# Interface edits to a minibinder against an Acetobacter DUF4145 protein

The starting design was a 63-residue helical minibinder that laid its first and third helices against a DUF4145 domain-containing protein from Acetobacter. All structures and outcomes here came from computational prediction, and none was measured in an assay.

Target sequence, possibly one domain of the protein: MSSGTIFPCIWPEYPQPKRFDYLPPEVSIAMNDAEEARCGRTPNRLVRGAYRTVIDVATQHVFAENLDAFKQGTNPTQSLNNRIDLLAAQRFLTPSLRDWAHGIRFITNEDVHTSNDVSAEEVTEIAEFTDMLLQYLFELPGRVKQAKETAEQKRKPLKII

Starting binder sequence: MEELKKELKKYFVEKVKEHIDDDEDKKLLEQRLKEQGITSIRAFIDFLYEFLKEYFDRKAEEN

Predicted complex (target, then binder):
Amino acid sequence: MSSGTIFPCIWPEYPQPKRFDYLPPEVSIAMNDAEEARCGRTPNRLVRGAYRTVIDVATQHVFAENLDAFKQGTNPTQSLNNRIDLLAAQRFLTPSLRDWAHGIRFITNEDVHTSNDVSAEEVTEIAEFTDMLLQYLFELPGRVKQAKETAEQKRKPLKII
Amino acid sequence: MEELKKELKKYFVEKVKEHIDDDEDKKLLEQRLKEQGITSIRAFIDFLYEFLKEYFDRKAEEN
């Protein structure tokens, strides 16, 4: 143990995975796995696949939570391609988010690229996109809800139980 | 990527403005965004959240 000096470790010298709040449990697990892979010794192609899994799990969660917005009988296990379009049609995704999600789906299909061409810059872009997607779908809405609920508690007296 | 960030920041600001009822506070938000020069999406979201939290708290005290 380090004796004689208490040093607050405010700045780690190595990259750390980002922390995310307000994520559904299954999305949180997938994103944590992807972030640890990006910050570790995982080959870039596998890191890219991990972020594709985050996108897949996140969009499936939004679809499953909002079944009433879609036609009766829509299969929740439909392809990621169809799911992205279904969500965009119901405005769960912006046009730019839809286009980027399709772009990532396309580059992660085995038929359209070689596994050895994934650059560090591509990994960074996919991680940034995935972060922004989760901010849009979950984190900003959750933060807004929390801020409103906290302020509402200041206005409402407690009911007599 | 930069174009996606620009469009998402715009959507986030509009989403936050939906919760602000008066033009003075909407203009205050715009002024503070200019003053901060925030480039990262996560810092941008953090700023918007803090602004909304202060706004809701102030409005709760006024009501």

At one end of the interface, binder M1, L4 and L8 covered a hydrophobic patch formed by target L97, W100, F129 and M132, while binder K5 paired with target E128. In the middle, binder F12 and I45 met target L140, and binder R42 and D46 formed salt bridges, the former with target D131 and E139, the latter with R143. Binder Y49, L52 and F56 then followed the target helix from R143 to A151. Throughout, edits refer to the binder, and every residue numbered above 63 belongs to the target.

## 1. L4→Y/V13→L/A60→L

Under the L4→Y/V13→L/A60→L variant, interaction with the target was predicted to be strongly disfavoured relative to the start. L4 had reached target S96, L97, W100, F129 and M132, whereas tyrosine met only D99 and W100, and binder M1 lost E128, F129 and M132. Position 13 stayed off the interface, and L60 added K154 to its contact with R155. The thinner coverage of the hydrophobic patch may have mattered, but no edit was isolated. The starting design remained the current lead.

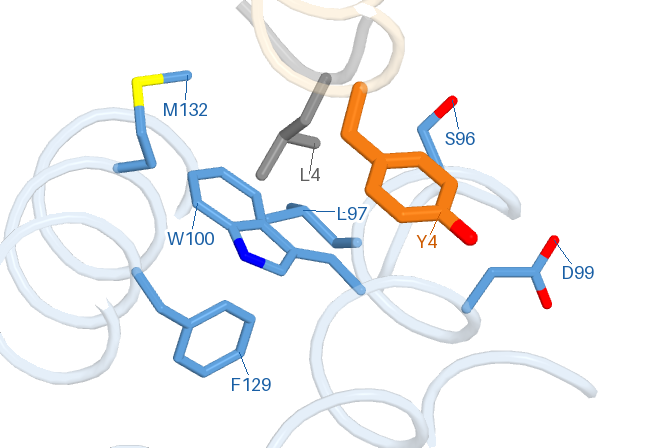
L4→Y beside target L97, D99, W100 and M132, with the old side chain in gray, the new one in orange and target residues in blue. Dashes in these pictures mark polar contacts in a single prediction; the description keeps to bonds found in a majority of the models.

## 2. H19→E

The takeaway for H19→E was that predicted binding held steady. The glutamate, on helix 1, kept the histidine's contact with target V144 and added a salt bridge to K148. Binder R42 meanwhile lost its bridge to E139, so one ion pair may have offset the other. The edit was not retained.

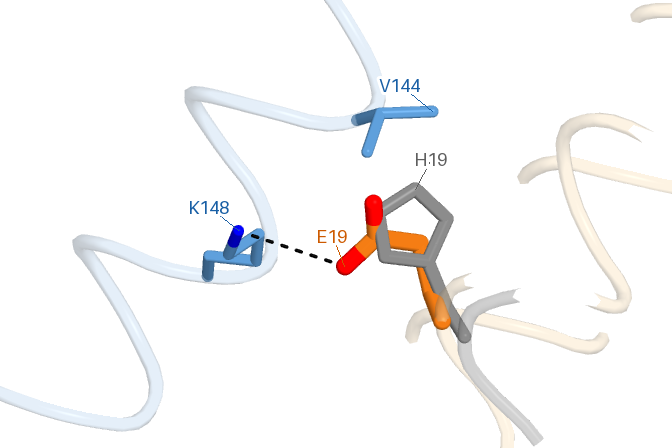
H19→E beside target V144 and K148.

## 3. Y11→E/F56→Y/A60→Q

With Y11→E/F56→Y/A60→Q, modelled binding came out stronger than for the current lead. Y11 had made no persistent contact, but glutamate lay against target T94 and Y136. Y56 kept the phenylalanine's partners, and the longer Q60 reached K154 as well as R155. Binder K15 and R42 also gained contacts with Y136 and Q135, respectively. A broader interface plausibly explained the gain, and all three edits were carried forward.

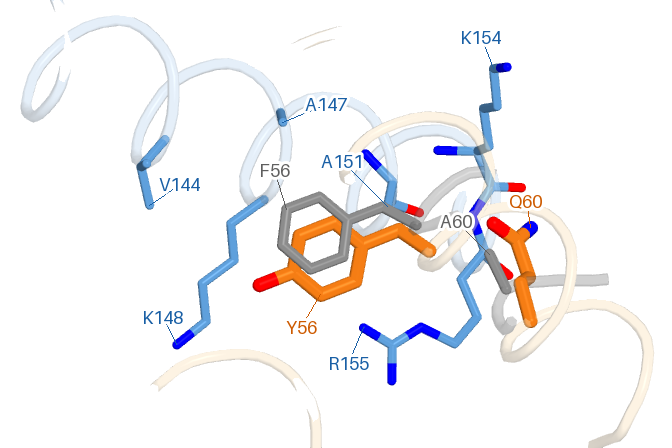
F56→Y/A60→Q along target A147, K148, A151, K154 and R155.

## 4. E7→K/D46→Y/Y56→W

The computed outcome for E7→K/D46→Y/Y56→W, compared with the current lead, was a loss. E7 had hydrogen-bonded to target T94 and S96, whereas lysine only grazed S96, and binder E11 took up those bonds. Y46 gave up the salt bridge to R143 without finding another partner, and W56 exchanged A151 for V144. Removing two well-placed carboxylates was a likely cost, though the tryptophan could also have contributed. The candidate was set aside.

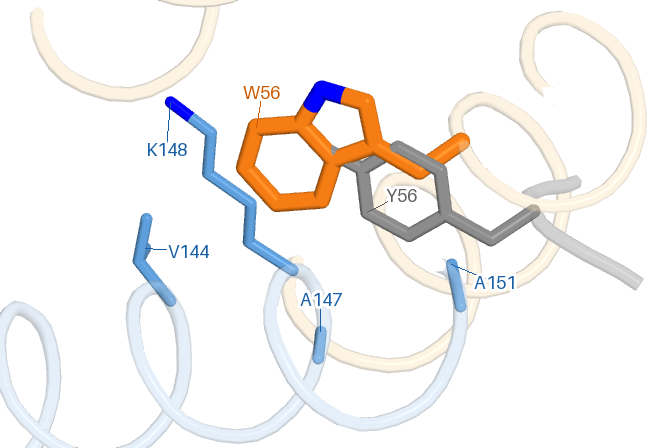
Y56→W beside target V144, A147, K148 and A151.

## 5. L8→D/Y49→E/Y56→W

By prediction, L8→D/Y49→E/Y56→W left the binder holding the target less tightly. L8 had rested among target L97, M132 and Y136, but aspartate hydrogen-bonded to T94 and S96 instead, and binder M1 lost its hydrophobic partners. E49 formed a salt bridge with R143 but released A147, while W56 kept the tyrosine's contacts. The new polar bonds apparently did not repay the lost nonpolar packing, and the current lead stood.

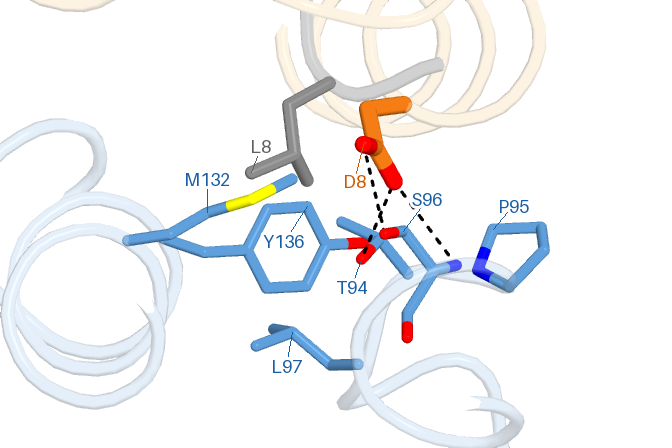
L8→D among target T94, S96, L97, M132 and Y136.

## 6. L8→E

Under L8→E alone, the modelled interaction was strongly disfavoured. Glutamate kept target M132 but traded L97 and Y136 for S96 and W100, and binder M1 came away from W100, E125 and E128. This single edit suggested that position 8 needed a nonpolar side chain, probably because a carboxylate is costly to strip of water among hydrophobic neighbours. Leucine was kept.

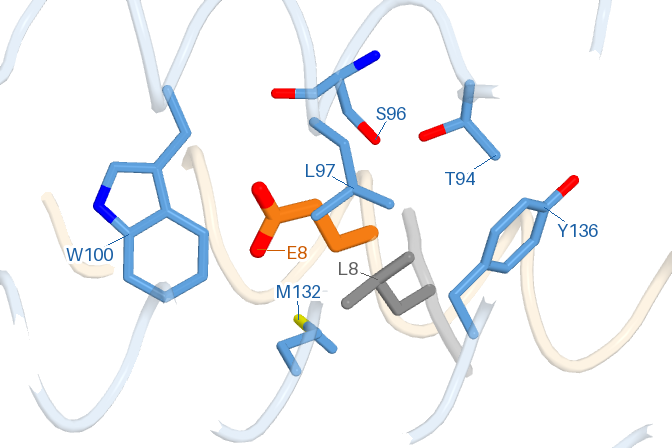
L8→E among target S96, L97, W100, M132 and Y136.

## 7. L4→Y/F12→M/E61→A

For L4→Y/F12→M/E61→A, the takeaway was that predicted binding improved. Y4 again settled against target D99 and W100, leaving the leucine's other partners. The flexible M12 kept Y136 and L140 and added Q135, while position 61 stayed off the interface. Binder K5 gained W100 and E11 hydrogen-bonded to T94 and S96, although M1 lost F129 and M132. Because L4→Y had also appeared in candidate 1, its lost contacts could not alone decide the outcome. This candidate became the current lead.

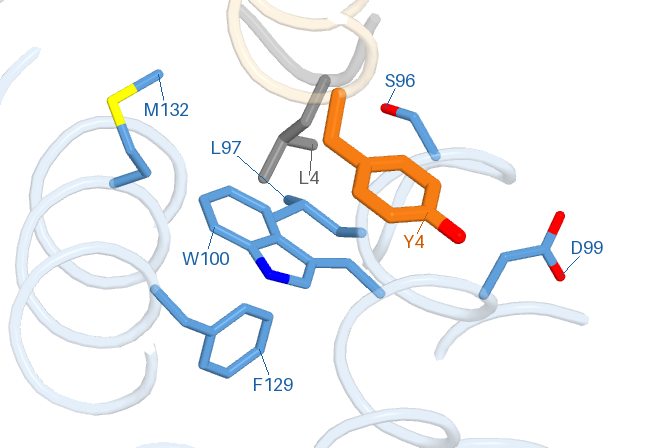
L4→Y beside target S96, L97, D99, W100, F129 and M132.

## 8. M1→Y/H19→K/A61→D

With M1→Y/H19→K/A61→D, computed binding came out far weaker than for the current lead. Binder Y1 retained target W100, E125 and E128, binder K19 retained V144, and D61 gained a salt bridge to R155. The contacts did not explain the decline, and the edits were dropped.

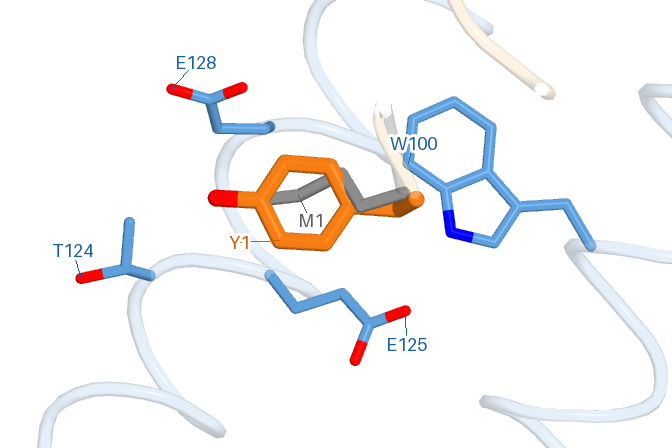
M1→Y beside target W100, T124, E125 and E128.

## 9. Y4→F/K15→V/K53→D

Against the current lead, the predicted outcome for Y4→F/K15→V/K53→D was a loss. F4 returned to the site once held by leucine, and binder K5 lost both target W100 and its bridge to E128. V15 touched L140 in place of Y136, and D53 only brushed A147 and T150, where lysine had rested on A147. Either the disturbance of K5 or the charge reversal on helix 3 could have contributed. The current lead was unchanged.

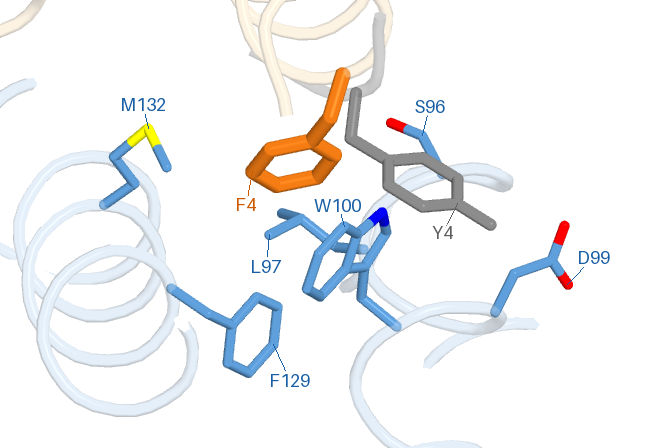
Y4→F among target L97, D99, W100, F129 and M132.

## 10. Y4→E/K5→R/K15→L

Y4→E/K5→R/K15→L was expected to leave the binder attached far less tightly. E4 kept target W100 but lost D99, R5 preserved the salt bridge to E128, and L15 moved from Y136 to L140. Binder M1 and I45 also lost E128 and R143, respectively. Replacing an aromatic ring with an acid near D99 may have been unfavourable, although the edits could not be separated. None was kept.

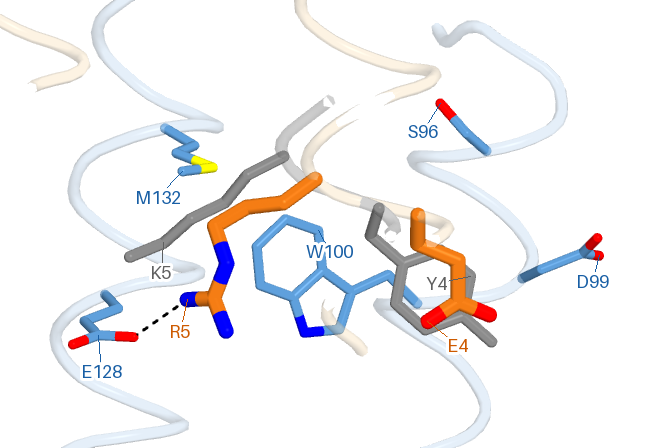
Y4→E/K5→R beside target D99, W100, E128 and M132.

## 11. D57→P

Under the D57→P variant, the predicted interaction was essentially unaffected. Proline gave up the salt bridge to target K154 and lay against A151 instead. That bridge therefore seemed dispensable, and a residue that usually disrupts helices was tolerated, perhaps because it sat late in helix 3. The current lead retained D57.

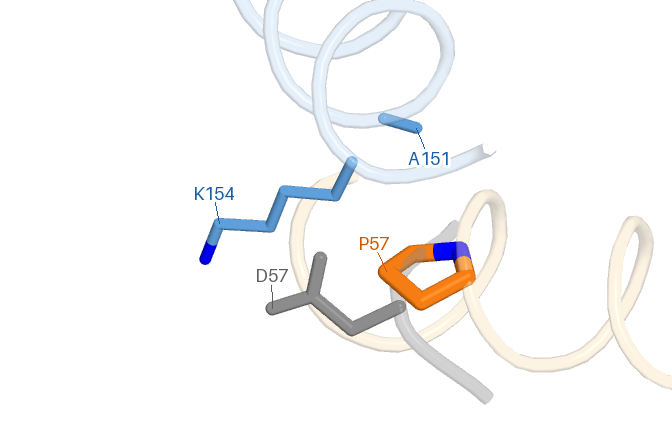
D57→P beside target A151 and K154.

## 12. Y49→F

The takeaway for Y49→F was that modelled binding deteriorated. Tyrosine had lain along target R143, Q146 and A147, whereas phenylalanine met L140 and R143, both of which binder I45 lost. As only a hydroxyl was removed, that group may have held the ring in a position that left room for I45. Tyrosine stayed.

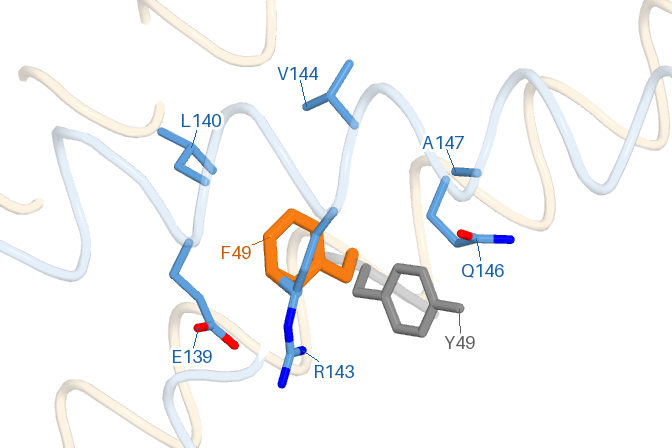
Y49→F among target L140, R143, Q146 and A147.

## 13. Y4→R/M12→S/R42→Y

With Y4→R/M12→S/R42→Y, predicted binding came out far weaker than for the current lead. R4 kept only target W100, and the small S12 lost Q135 and scarcely reached Y136 and L140. Binder R42 had touched target K18 and F20, hydrogen-bonded to the backbone of target R19 and paired with D131. Tyrosine offered only a hydrogen bond to D131. All three sites lost contacts, so the cost may have been shared, and the candidate was discarded.

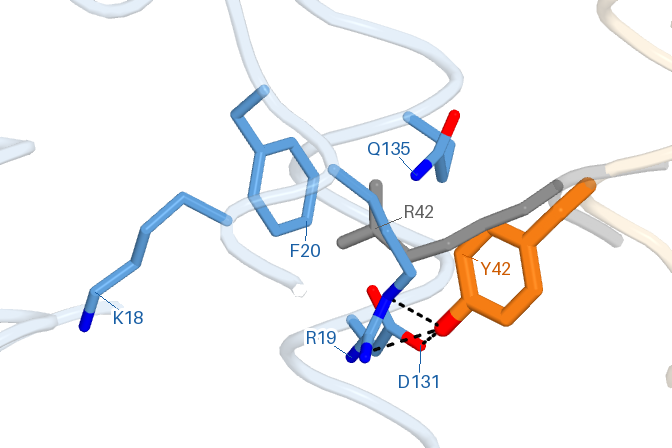
R42→Y beside target K18, R19, F20, D131 and Q135.

## 14. Q60→A

The computed outcome for Q60→A, compared with the current lead, was a wash. Glutamine had rested against target A151 and R155, which alanine only skimmed. These peripheral contacts appeared to add little, at least in this background. Q60 remained in place.

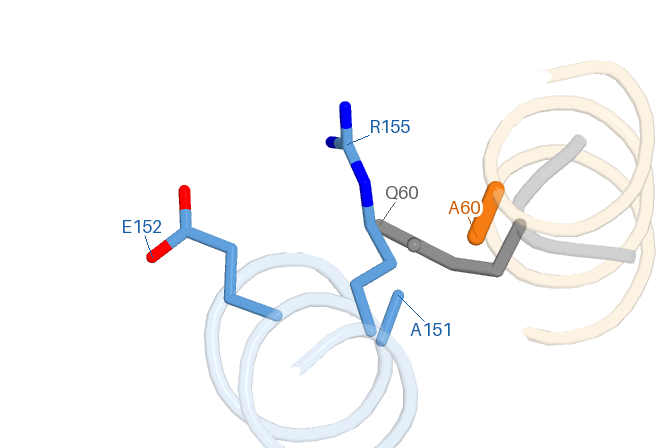
Q60→A beside target A151, E152 and R155.

## 15. Y4→W/K15→R/D46→S

In the prediction, Y4→W/K15→R/D46→S left the binder gripping the target less tightly. W4 kept target W100 but lost D99, and R15 hydrogen-bonded to Y136, which lysine had simply touched. S46 lost the salt bridge to R143, and binder I45 also lost that residue. Together with candidate 4, this pointed to a role for D46, though neither isolated it. The edits were not adopted.

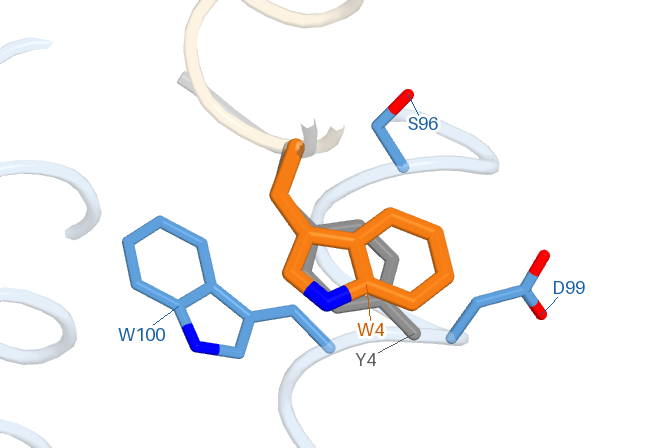
Y4→W beside target S96, D99 and W100.

## 16. K5→D

Under K5→D, interaction with the target was predicted to be strongly disfavoured. Lysine had stretched across target W100 and M132 to pair with E128, whereas aspartate made only glancing contact with M132. Binder M1 and I45 lost E128 and R143, respectively. The short acid probably sacrificed both packing and charge attraction, and may have repelled E128. Lysine was retained.

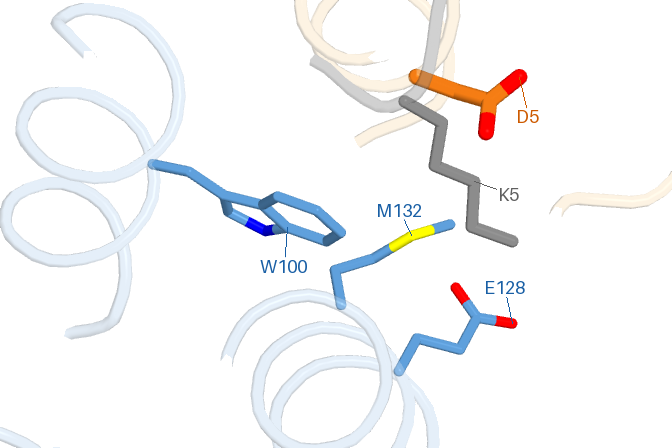
K5→D beside target W100, E128 and M132.

## 17. Y4→L/K26→R/Y56→F

For Y4→L/K26→R/Y56→F, the takeaway was that computed binding held steady. L4 and binder M1 regained target F129 and M132, while binder K5 lost W100 and E11 lost hydrogen bonds to T94 and S96. Position 26, on helix 2, stayed away from the target, and F56 released A151. Leucine and tyrosine at position 4 seemed to support different but comparable arrangements. The current lead stood.

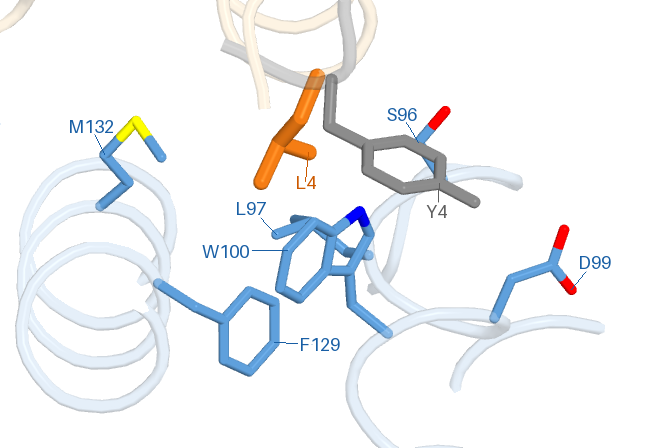
Y4→L among target S96, L97, D99, W100, F129 and M132.

## 18. K15→V

With K15→V, modelled binding came out stronger than for the current lead. Lysine had touched only target Y136, whereas valine met both Y136 and L140, plausibly extending the nonpolar surface beside binder M12. The edit was carried forward. Its benefit in isolation suggested that the loss in candidate 9 arose from the accompanying edits or their combination with it.

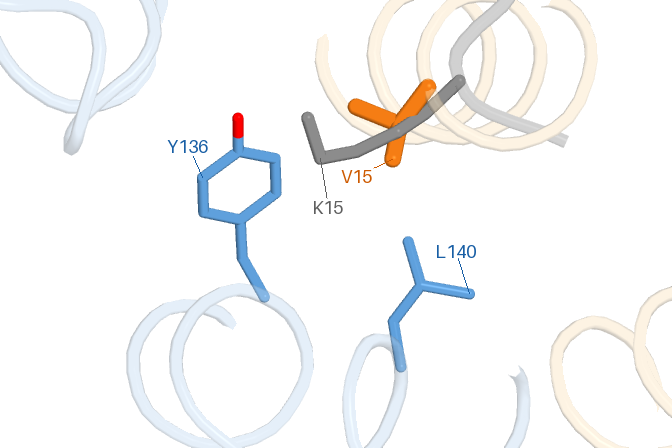
K15→V beside target Y136 and L140.

## 19. M12→E/L52→V/A61→E

Relative to the current lead, the predicted outcome for M12→E/L52→V/A61→E was a large loss. The candidate could not be placed reliably on the target, so its contacts were unknown. M12 had lain against target Q135, Y136 and L140, L52 had met V144, and A61 had lacked a stable partner. Introducing a charge at the largely nonpolar site of M12 was one possible cause, and shortening L52 another. The edits were rejected.

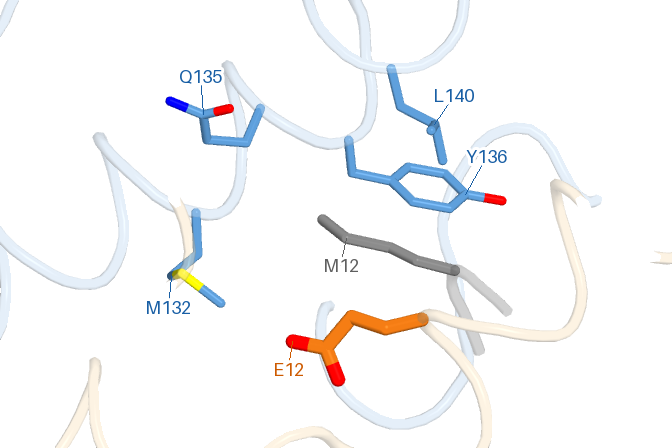
M12→E, with the variant laid onto the earlier design's pose, beside target M132, Q135, Y136 and L140.

## The resulting design and the target's preferences

Candidate 18 was the best design overall, carrying L4→Y/Y11→E/F12→M/K15→V/F56→Y/A60→Q/E61→A. It was predicted to bind far better than the start, and its interface was modelled with confidence.

Final binder sequence: MEEYKKELKKEMVEVVKEHIDDDEDKKLLEQRLKEQGITSIRAFIDFLYEFLKEYYDRKQAEN

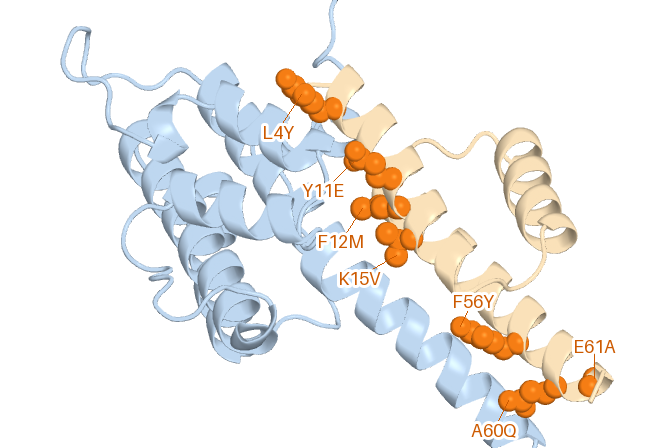
The whole final complex, with the target in pale blue, the binder in pale orange and side chains that differ from the start as orange spheres.

On helix 1, the predictions favoured a nonpolar stripe of L8, M12 and V15 against target L97, M132, Y136 and L140. Single edits supported leucine over glutamate at position 8 and valine over lysine at 15. A long, positive side chain at position 5, facing target E128, was strongly preferred to aspartate. E11, beside target T94 and S96, arrived only in a combined gain, as did M12, so their individual value remained uncertain. Position 4 accommodated either tyrosine or leucine against target W100.

On helix 3, the predictions favoured tyrosine over phenylalanine at position 49, with nonpolar I45 alongside. Combined edits also argued for keeping R42 between target D131 and the loop around target R19, and D46 opposite target R143. Positions 57 and 60 were more permissive. The changes to avoid were acids at positions 5 and 8 and, less certainly, charges at 4, small or acidic residues at 12, and tryptophan at 56. New salt bridges at the edges brought no evident advantage, and the predictions instead favoured preserving the central ion pairs while extending nonpolar contact over target Y136 and L140.